# Side-chain changes in an antibody against an ArnR1-like winged helix domain

Target, an ArnR1-like winged helix-turn-helix domain-containing protein from Adhaeribacter (possibly one domain of it): MVASKEIIPLDDVKKEMLEFCLEPHNQKTILEHIRVPVSTDNYKRYVAVLLKQRFIKSDQERNRNSIKQQYVITQKGLNYLKSIS

Starting antibody Fv: VH: QVQLQESGPGLVKPSETLSLTCAVSGHSIVSEVLEGWIRQPPGRGLEWIGSISHTGITYTNPSLKSRATISVDTSKNQFSLKLNSVTAADTAVYYCARAAILTGAIIYWGQGTLVTVSS VL: DIQLTQSPSFLSASVGDRVTIICRASQGVDDFLAWYQQKPGKAPKLLIYAADVLKSGVPSRFSGSGSGTEFTLTISSLQPEDFATYYCQQGLDNTITFGQGTKVEIK

Predicted complex (target, then binder):
């Protein structure tokens, strides 16, 4: 898919992101999976929102280096996927 | 994109050990998933052999536990199956697979490799 | 050890029919239940996970329901490309069991 200049709404990619995070992924691979440019703005727009809403969590901790931090879906995230099915 | 690829001999003699390796590409062997092996005799159903975590904890089908050994090498991004003392009943397509722990579902399958046990 | 029994083991149906496949577990598996479609010569394809979540890219005519010990896969309007064998699979407590499979043939 060609990268879009439009801002893709989170709700349009939320299922795809949460399903992808059934296994741990870092922010770069998550943003690549939904085909948006890897950037601080897109991290905030997509990944950070799901983290704040507790649909995903950090799977590793000792160090909060965001570039290597991996994220995995929570039970709340799975419950969301079930609610829209 | 995650890919799983089986490799190993396609022909094994009775009483010998079947040995397969799965290479994981596009992702690491990580927490929250289990790497595993599933087989399917020709024309028959699916049978889980066992699974292994990235820390080496194994889960094995009780019917195969005495003969099956699953191992992982995270530095090579590979996991393996050894099945001892094979007979013709072990002829099957062997799949490597990755399951998500949160759901228990297999999210990625390898292409499968046929292993024939024949004299 | 958890056993899964599918019914029916075999069915023949026409394009457009509503098809229902039942999976029964010998013990409760909560929602750790998945459904797969397998065509000859191919690896299984995940259709449904967590009992009722449709995997992205799977046609909406497929749906899953149930919890605990009884689960259903439904194809609301059977299409020619749906002839295949369908398997249920439980994954509770990091173990895996498959049902024996249901072969669906198109008349």
């Amino acid at each position: 898919m060609v990268a879009s200049k439009e801002i893709i709404p989170l709700d349009d990619v939320k299922k795809e992101m949460l399903e992808f995070c059934l296994e741990p992924h870092n922010q770069k691979t998550i943003l690549e999976h939904i085909r948006v440019p890897v950037s601080t703005d897109n991290y905030k727009r997509y990944v950070a929102v799901l983290l704040k809403q507790r649909f995903i969590k950090s799977d590793q901790e000792r160090n909060r280096n965001s570039i290597k931090q991996q994220y995995v879906i929570t039970q709340k995230g799975l419950n969301y996927l079930k609610s829209i099915s | 994109q995650v890919q799983l690829q089986e490799s190993g001999p396609g022909l094994v003699k009775p009483s010998e050990t079947l040995s397969l390796t799965c290479a994981v590409s596009g992702h690491s062997i990580v927490s929250e998933v289990l790497e595993g092996w599933i087989r399917q005799p020709p024309g028959r159903g699916l049978e889980w052999i066992g699974s292994i975590s990235h820390t080496g904890i194994t889960y094995t089908n009780p019917s195969l536990k005495s003969r099956a050994t699953i191992s992982v090498d995270t530095s090579k991004n590979q996991f393996s199956l050894k099945l001892n003392s094979v007979t013709a009943a072990d002829t099957a397509v062997y799949y490597c697979a990755r399951a998500a722990i949160l759901t228990g579902a297999i999210i990625y399958w390898g292409q499968g490799t046929l292993v024939t046990v024949s004299s | 050890d958890i056993q899964l029994t599918q019914s029916p083991s075999f069915l023949s149906a026409s394009v457009g029919d509503r098809v229902t496949i039942i999976c029964r577990a010998s013990q409760g598996v909560d929602d750790f239940l998945a459904w797969y479609q397998q065509k000859p010569g191919k690896a299984p394809k995940l259709l449904i996970y967590a009992a009722d979540v449709l995997k992205s890219g799977v046609p909406s005519r497929f749906s899953g329901s149930g919890s605990g010990t009884e689960f259903t896969l439904t194809i609301s309007s059977l299409q020619p490309e749906d002839f295949a064998t369908y398997y249920c699979q439980q994954g509770l407590d990091n173990t895996i069991t498959f049902g024996q499979g249901t072969k669906v043939e198109i008349k």

On the target, the site ran from helical Glu19 and Leu22 through a loop bearing Glu23, Pro24 and His25, and included a helix carrying Leu78, Leu81 and Lys82. The heavy chain covered the loop and reached Leu78, while the light chain met Glu19, Leu81 and Lys82.

All structures and outcomes here were model predictions, and experiments might disagree. Numbering is sequential along each chain. Each trial was compared with the best design so far, called the reference.

## Trial 1: light-chain p.Tyr49Phe

This substitution scored level with the reference and was not kept. Removing the hydroxyl cost the framework residue its hydrogen bond to target Glu19, but the ring still lay against Glu19, Leu22 and Leu81. Light-chain Lys55 gained a salt bridge to Glu19, possibly compensating.

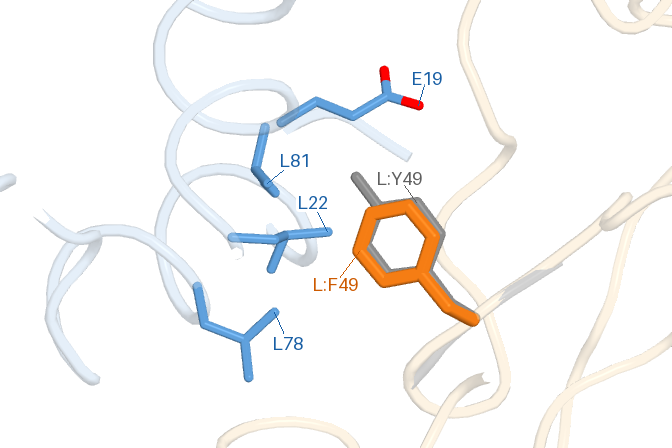
Light-chain p.Tyr49Phe with target Glu19, Leu22, Leu78 and Leu81 (old side chain gray, new orange, target blue). In every panel, a dashed line is a polar contact in that particular model; the text follows the consensus of the predictions, so the two can differ.

## Trial 2: light-chain p.Asp52Ser/p.Val53Ile

This CDR-L2 pair scored higher and became the reference. Light-chain Ser52 kept a backbone hydrogen bond to target Ser85 but lacked aspartate's salt bridge to Lys82, and light-chain Ala50 lost its backbone bond to that lysine. Light-chain Ile53, a carbon larger than valine, reached target Leu78 as well as Leu81 and Lys82. Broader hydrophobic packing may have outweighed the polar losses, though neither substitution was tested alone.

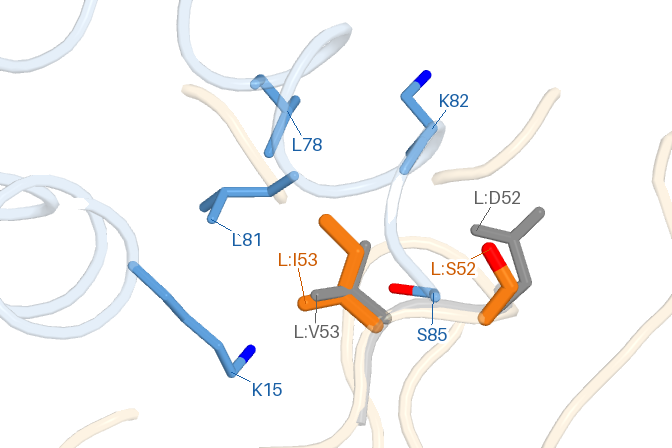
Light-chain p.Asp52Ser/p.Val53Ile with target Leu78, Leu81, Lys82 and Ser85.

## Trial 3: light-chain p.Tyr49Trp/p.Ala50Trp

With these tryptophans, the design was far less likely to bind, by the model. Light-chain Tyr49 had engaged target Glu19 and Leu22, while its neighbour Ala50 grazed Leu78 and Lys82. The variant could not be placed reliably, so crowding by the indole rings remained a conjecture.

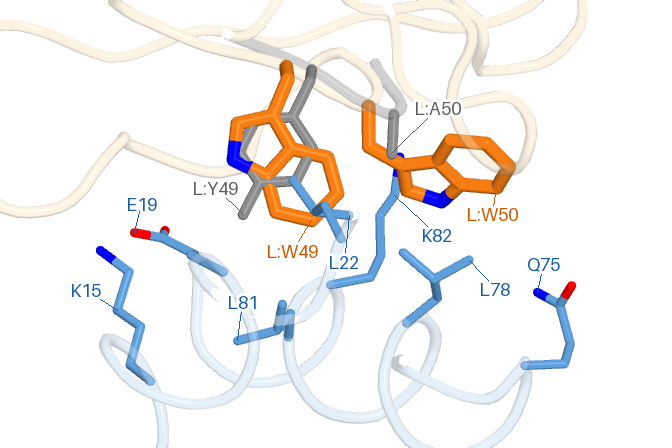
Light-chain p.Tyr49Trp/p.Ala50Trp with target Glu19, Leu22, Leu78 and Lys82.

## Trial 4: heavy-chain p.Ser31Ile

Isoleucine at this CDR-H1 position scored below the reference. Serine had only brushed target Pro24, and isoleucine made similarly faint contact with Pro24 and Asp59. These contacts did not explain the decline.

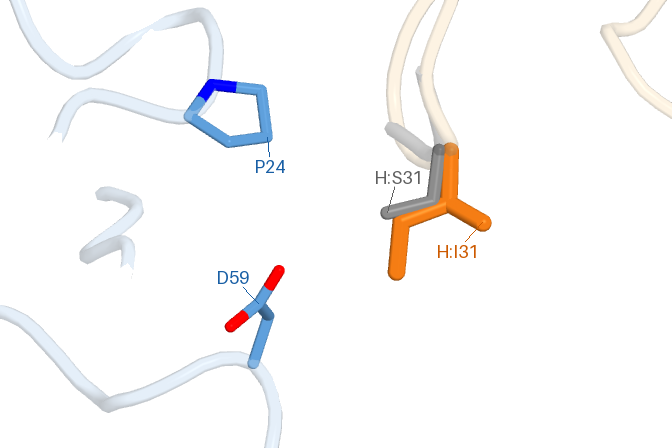
Heavy-chain p.Ser31Ile with target Pro24 and Asp59.

## Trial 5: light-chain p.Tyr49Trp/p.Ser52Val

The combination scored far below the reference. Light-chain Tyr49 had hydrogen-bonded to target Glu19, and light-chain Ser52 to Ser85 through the backbone; now no trustworthy complex emerged. Tryptophan at 49 was shared with trial 3, making it a suspect, although it was never isolated.

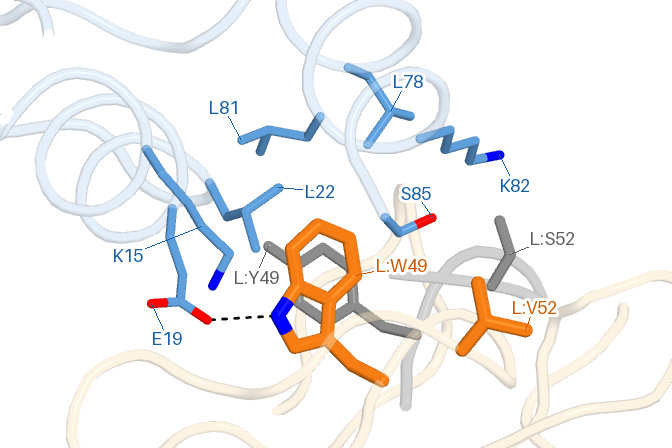
Light-chain p.Tyr49Trp/p.Ser52Val with target Glu19, Leu22 and Ser85.

## Trial 6: light-chain p.Ala50Leu

By the model, leucine here made binding less likely. It rested against target Lys82, which alanine had hardly reached, and light-chain Ser52 gained a hydrogen bond to Ser85. However, heavy-chain Ala100 lost target Leu22, and heavy-chain Thr103 shifted from Leu78 to Leu22. The extra bulk may have disturbed the neighbouring CDR-H3.

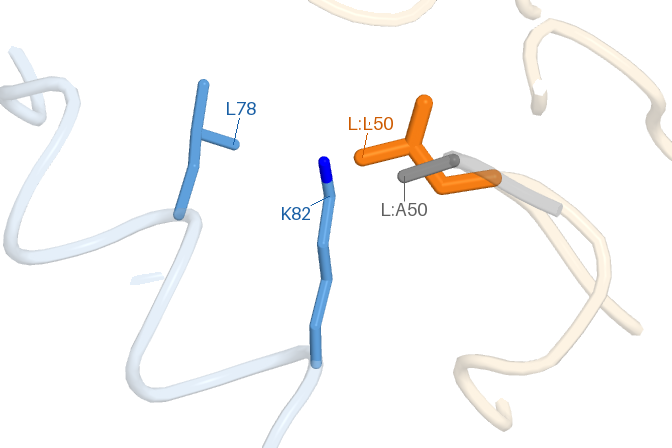
Light-chain p.Ala50Leu with target Leu78 and Lys82.

## Trial 7: heavy-chain p.Arg98Tyr and light-chain p.Ser52Met

Together these scored beneath the reference. Heavy-chain Arg98 had formed a salt bridge with target Glu23, which neutral tyrosine scarcely touched. Light-chain Met52 leaned on target Lys82 but lost the backbone bond to Ser85. Losing the charge pair was a plausible cause, though either substitution could have contributed.

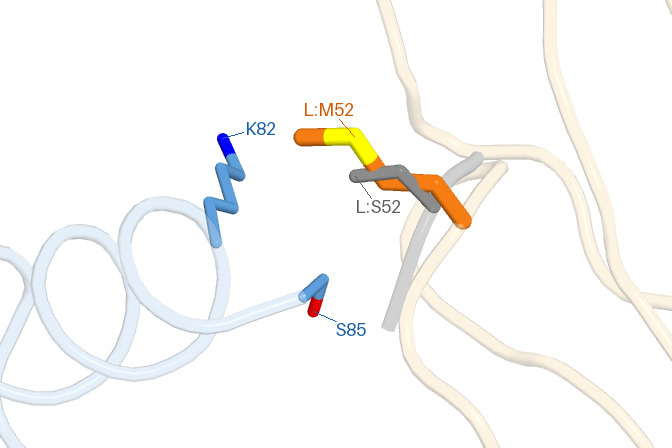
Light-chain p.Ser52Met with target Lys82 and Ser85.

## Trial 8: heavy-chain p.Val33Arg and light-chain p.Ile53Arg

The double arginine variant scored far lower. Heavy-chain Val33 had sat against target Glu23, and light-chain Ile53 against Leu78, Leu81 and Lys82. No dependable pose remained. A positive charge beside leucines and a lysine may have been unfavourable, but the heavy-chain arginine could also have been responsible.

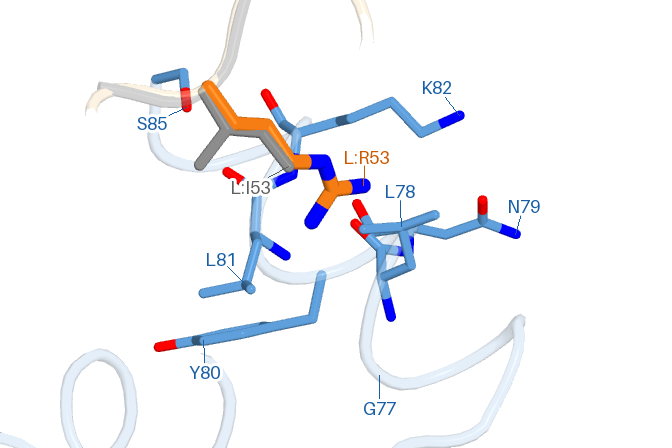
Light-chain p.Ile53Arg, overlaid on the earlier design's pose, with target Leu78, Leu81 and Lys82.

## Trial 9: heavy-chain p.Val33Ala

The alanine variant was less likely to bind, by the model. Valine had pressed against target Glu23, whereas alanine held no lasting contact. Heavy-chain Arg98 gained packing on Glu23, apparently too little to replace it. Valine's compact branch probably suited the glutamate's nonpolar stem.

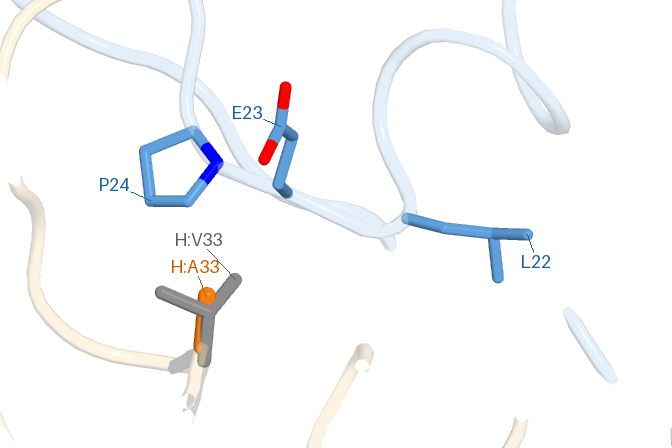
Heavy-chain p.Val33Ala with target Leu22, Glu23 and Pro24.

## Trial 10: light-chain p.Phe32Arg

This CDR-L1 substitution scored far above the reference and replaced it. Phenylalanine had made no consistent target contact, and arginine only skimmed target Gln75. Heavy-chain His27 also gained packing against target Pro24. Such modest changes left the large gain unexplained, although a flexible, charged side chain may have suited this polar edge.

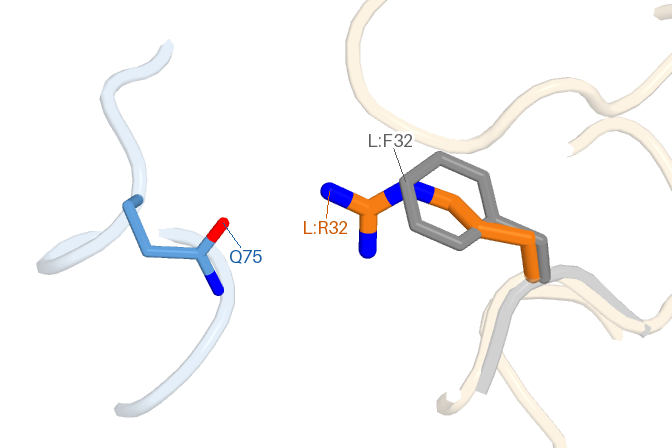
Light-chain p.Phe32Arg with target Gln75.

## Trial 11: light-chain p.Ser52Tyr/p.Ser56Tyr

These tyrosines scored below the reference. Light-chain Tyr56 kept the backbone bond to target Glu19 and added packing and a hydrogen bond with Glu16. Light-chain Tyr52, like serine, stayed marginal near target Ser85. Elsewhere, heavy-chain His27, heavy-chain Leu102 and light-chain Ile53 lost packing on target Pro24, Ile73 and Leu78, respectively. The peripheral gain seemed to come at the expense of the overall fit.

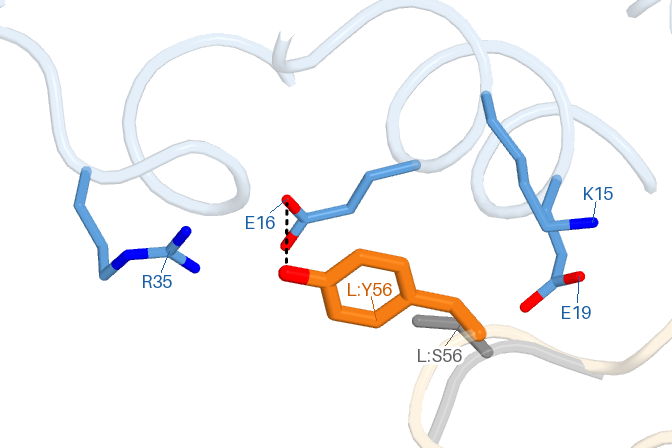
Light-chain p.Ser56Tyr with target Lys15, Glu16 and Glu19.

## Trial 12: heavy-chain p.Val30Asn/p.Ala100Tyr

Binding became far less likely, by the model, with this pair. Heavy-chain Asn30 retained valine's contact with target Pro24, and Tyr100 extended alanine's reach from target Leu22 to Glu23. Meanwhile, heavy-chain Tyr108 lost its hold on Glu23, and heavy-chain Leu102 left target Ile73. The new ring may have crowded CDR-H3, though asparagine's share was unknown.

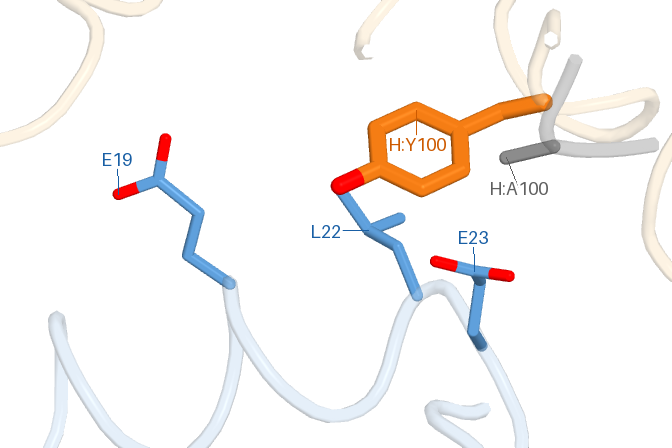
Heavy-chain p.Ala100Tyr with target Glu19, Leu22 and Glu23.

## Trial 13: heavy-chain p.Ser31Thr/p.Leu102Pro

This variant fell below the reference in score. Heavy-chain Ser31 had hydrogen-bonded to target Asp59 in the current reference, whereas threonine merely rested against it. Heavy-chain Leu102 had spanned target Ile73, Gln75 and Leu78, but the shorter, rigid proline kept only Ile73. Either loss could have mattered.

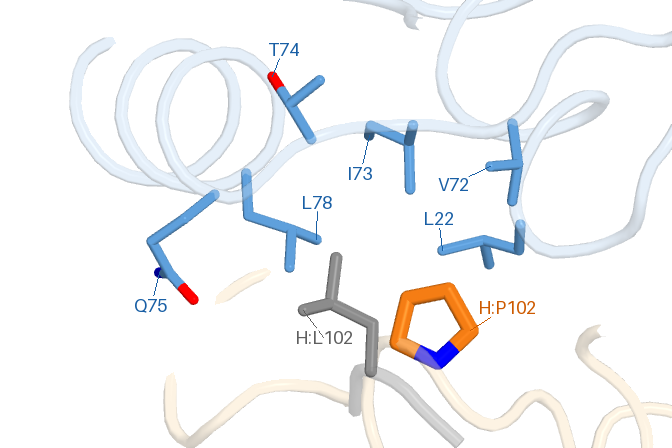
Heavy-chain p.Leu102Pro with target Ile73, Gln75 and Leu78.

## Trial 14: heavy-chain p.Ile101Lys/p.Tyr108Arg

These CDR-H3 substitutions scored above the reference and were carried forward. Heavy-chain Arg108 preserved tyrosine's packing on target Glu23 and exchanged its hydrogen bond for a salt bridge. Heavy-chain Lys101, like isoleucine, had no persistent target contact. Heavy-chain Ile107 gained target Leu22, while heavy-chain His27 lost Glu23 and light-chain Lys55 lost Glu19. The new charge pair was a reasonable explanation, but the lysine could have helped indirectly.

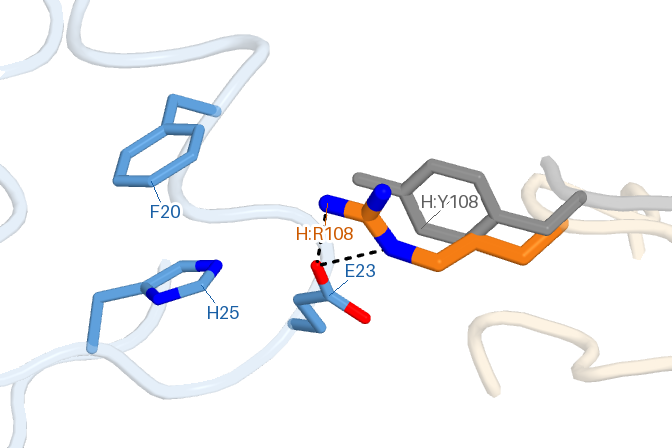
Heavy-chain p.Tyr108Arg with target Phe20, Glu23 and His25.

## Trial 15: heavy-chain p.His27Asp and light-chain p.Ile53Trp

The resulting design scored far beneath the reference. Heavy-chain His27 had hydrogen-bonded to the backbone of target Pro24 and nestled against Pro24 and His25; light-chain Ile53 had covered target Leu78, Leu81 and Lys82. The variant's placement was too uncertain to interpret. Aspartate might have repelled target Glu23, or tryptophan might have been too large.

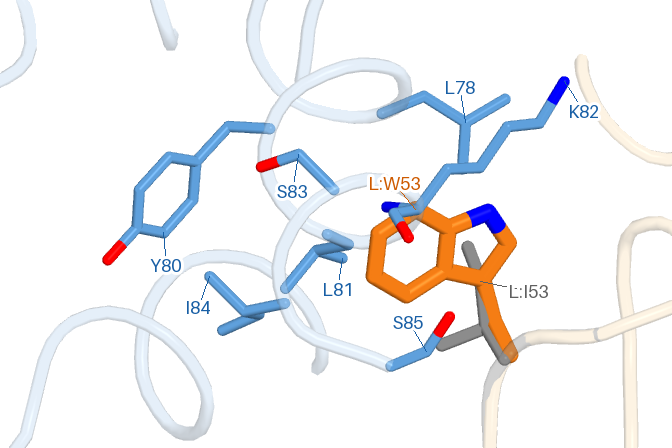
Light-chain p.Ile53Trp, overlaid on the earlier design's pose, with target Leu78, Leu81 and Lys82.

## Trial 16: heavy-chain p.Leu102Met and light-chain p.Asp31Asn

The pair was about as likely to bind as the reference, by the model, and was not adopted. Flexible heavy-chain Met102 kept target Ile73 and Leu78 and added Leu22, Thr74 and Gln75. Neutral light-chain Asn31 gave up the salt bridge to target Lys82, and heavy-chain Ile107 lost Leu22. Gains and losses may have cancelled.

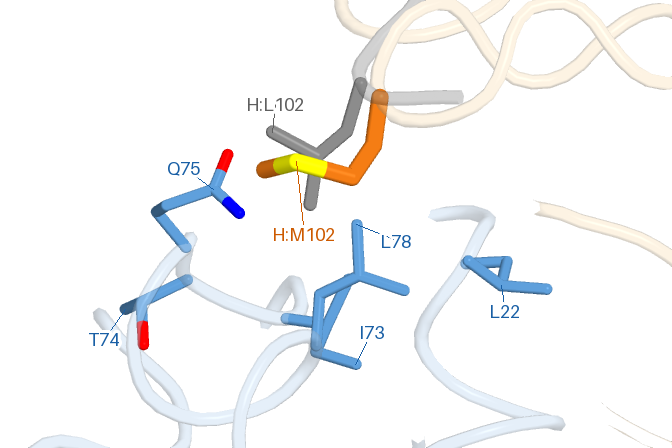
Heavy-chain p.Leu102Met with target Leu22, Ile73, Thr74, Gln75 and Leu78.

## Trial 17: heavy-chain p.Ile107His/p.Arg108Tyr

These substitutions lowered the score. Heavy-chain His107 kept target Leu22 but lost Glu23, and the restored Tyr108 only grazed target Phe20 and Glu23, without a salt bridge. Heavy-chain His27, Ala100 and Leu102 lost packing too, although His27 gained a hydrogen bond to target His25 and light-chain Lys55 regained Glu19. The decline was consistent with Glu23 preferring a positive partner, but histidine confounded the comparison.

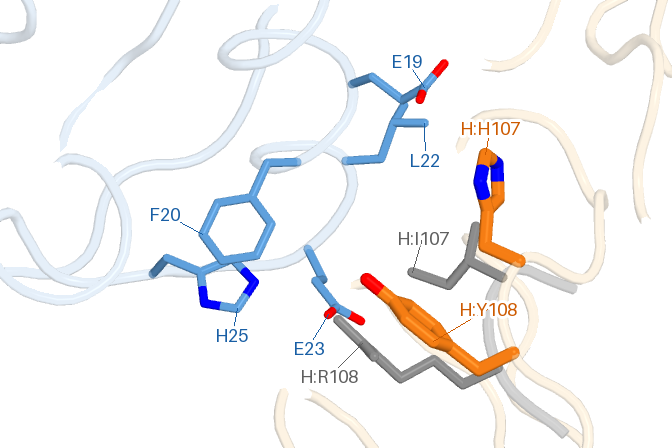
Heavy-chain p.Ile107His/p.Arg108Tyr with target Phe20, Leu22 and Glu23.

## The final design

The best design came from trial 14. It carried light-chain p.Phe32Arg/p.Asp52Ser/p.Val53Ile and heavy-chain p.Ile101Lys/p.Tyr108Arg, and scored far above the start, with a confidently predicted interface.

Final Fv: VH: QVQLQESGPGLVKPSETLSLTCAVSGHSIVSEVLEGWIRQPPGRGLEWIGSISHTGITYTNPSLKSRATISVDTSKNQFSLKLNSVTAADTAVYYCARAAKLTGAIIRWGQGTLVTVSS VL: DIQLTQSPSFLSASVGDRVTIICRASQGVDDRLAWYQQKPGKAPKLLIYAASILKSGVPSRFSGSGSGTEFTLTISSLQPEDFATYYCQQGLDNTITFGQGTKVEIK

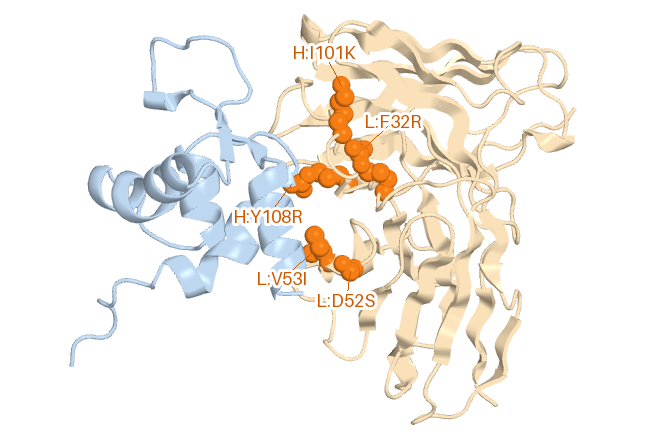
The final complex, with the target pale blue, the binder pale orange and side chains differing from the start as orange spheres.

## What the predictions favoured

Around target Glu23, the predictions favoured positive partners at heavy-chain 98 and 108, supported by compact nonpolar packing from heavy-chain Val33 and Ile107. Heavy-chain His27, Val30 and Glu32 covered target Pro24.

Target Leu22, Ile73, Leu78 and Leu81 suited small or medium aliphatic side chains, notably heavy-chain Ala100 and Leu102 and light-chain Ile53. Light-chain 49 accepted tyrosine or phenylalanine beside target Glu19, and light-chain Asp31 paired with target Lys82. Arginine at light-chain 32 was strongly favoured despite little direct contact.

The changes to avoid on their own evidence were enlarging light-chain Ala50 to leucine, trimming heavy-chain Val33 to alanine, and placing isoleucine at heavy-chain 31. Tryptophan at light-chain 49, 50 or 53, arginine at light-chain 53 and tyrosine at heavy-chain 100 appeared only in pairs that scored far lower, so they warranted caution. Added contacts did not reliably raise predicted binding when existing packing was lost.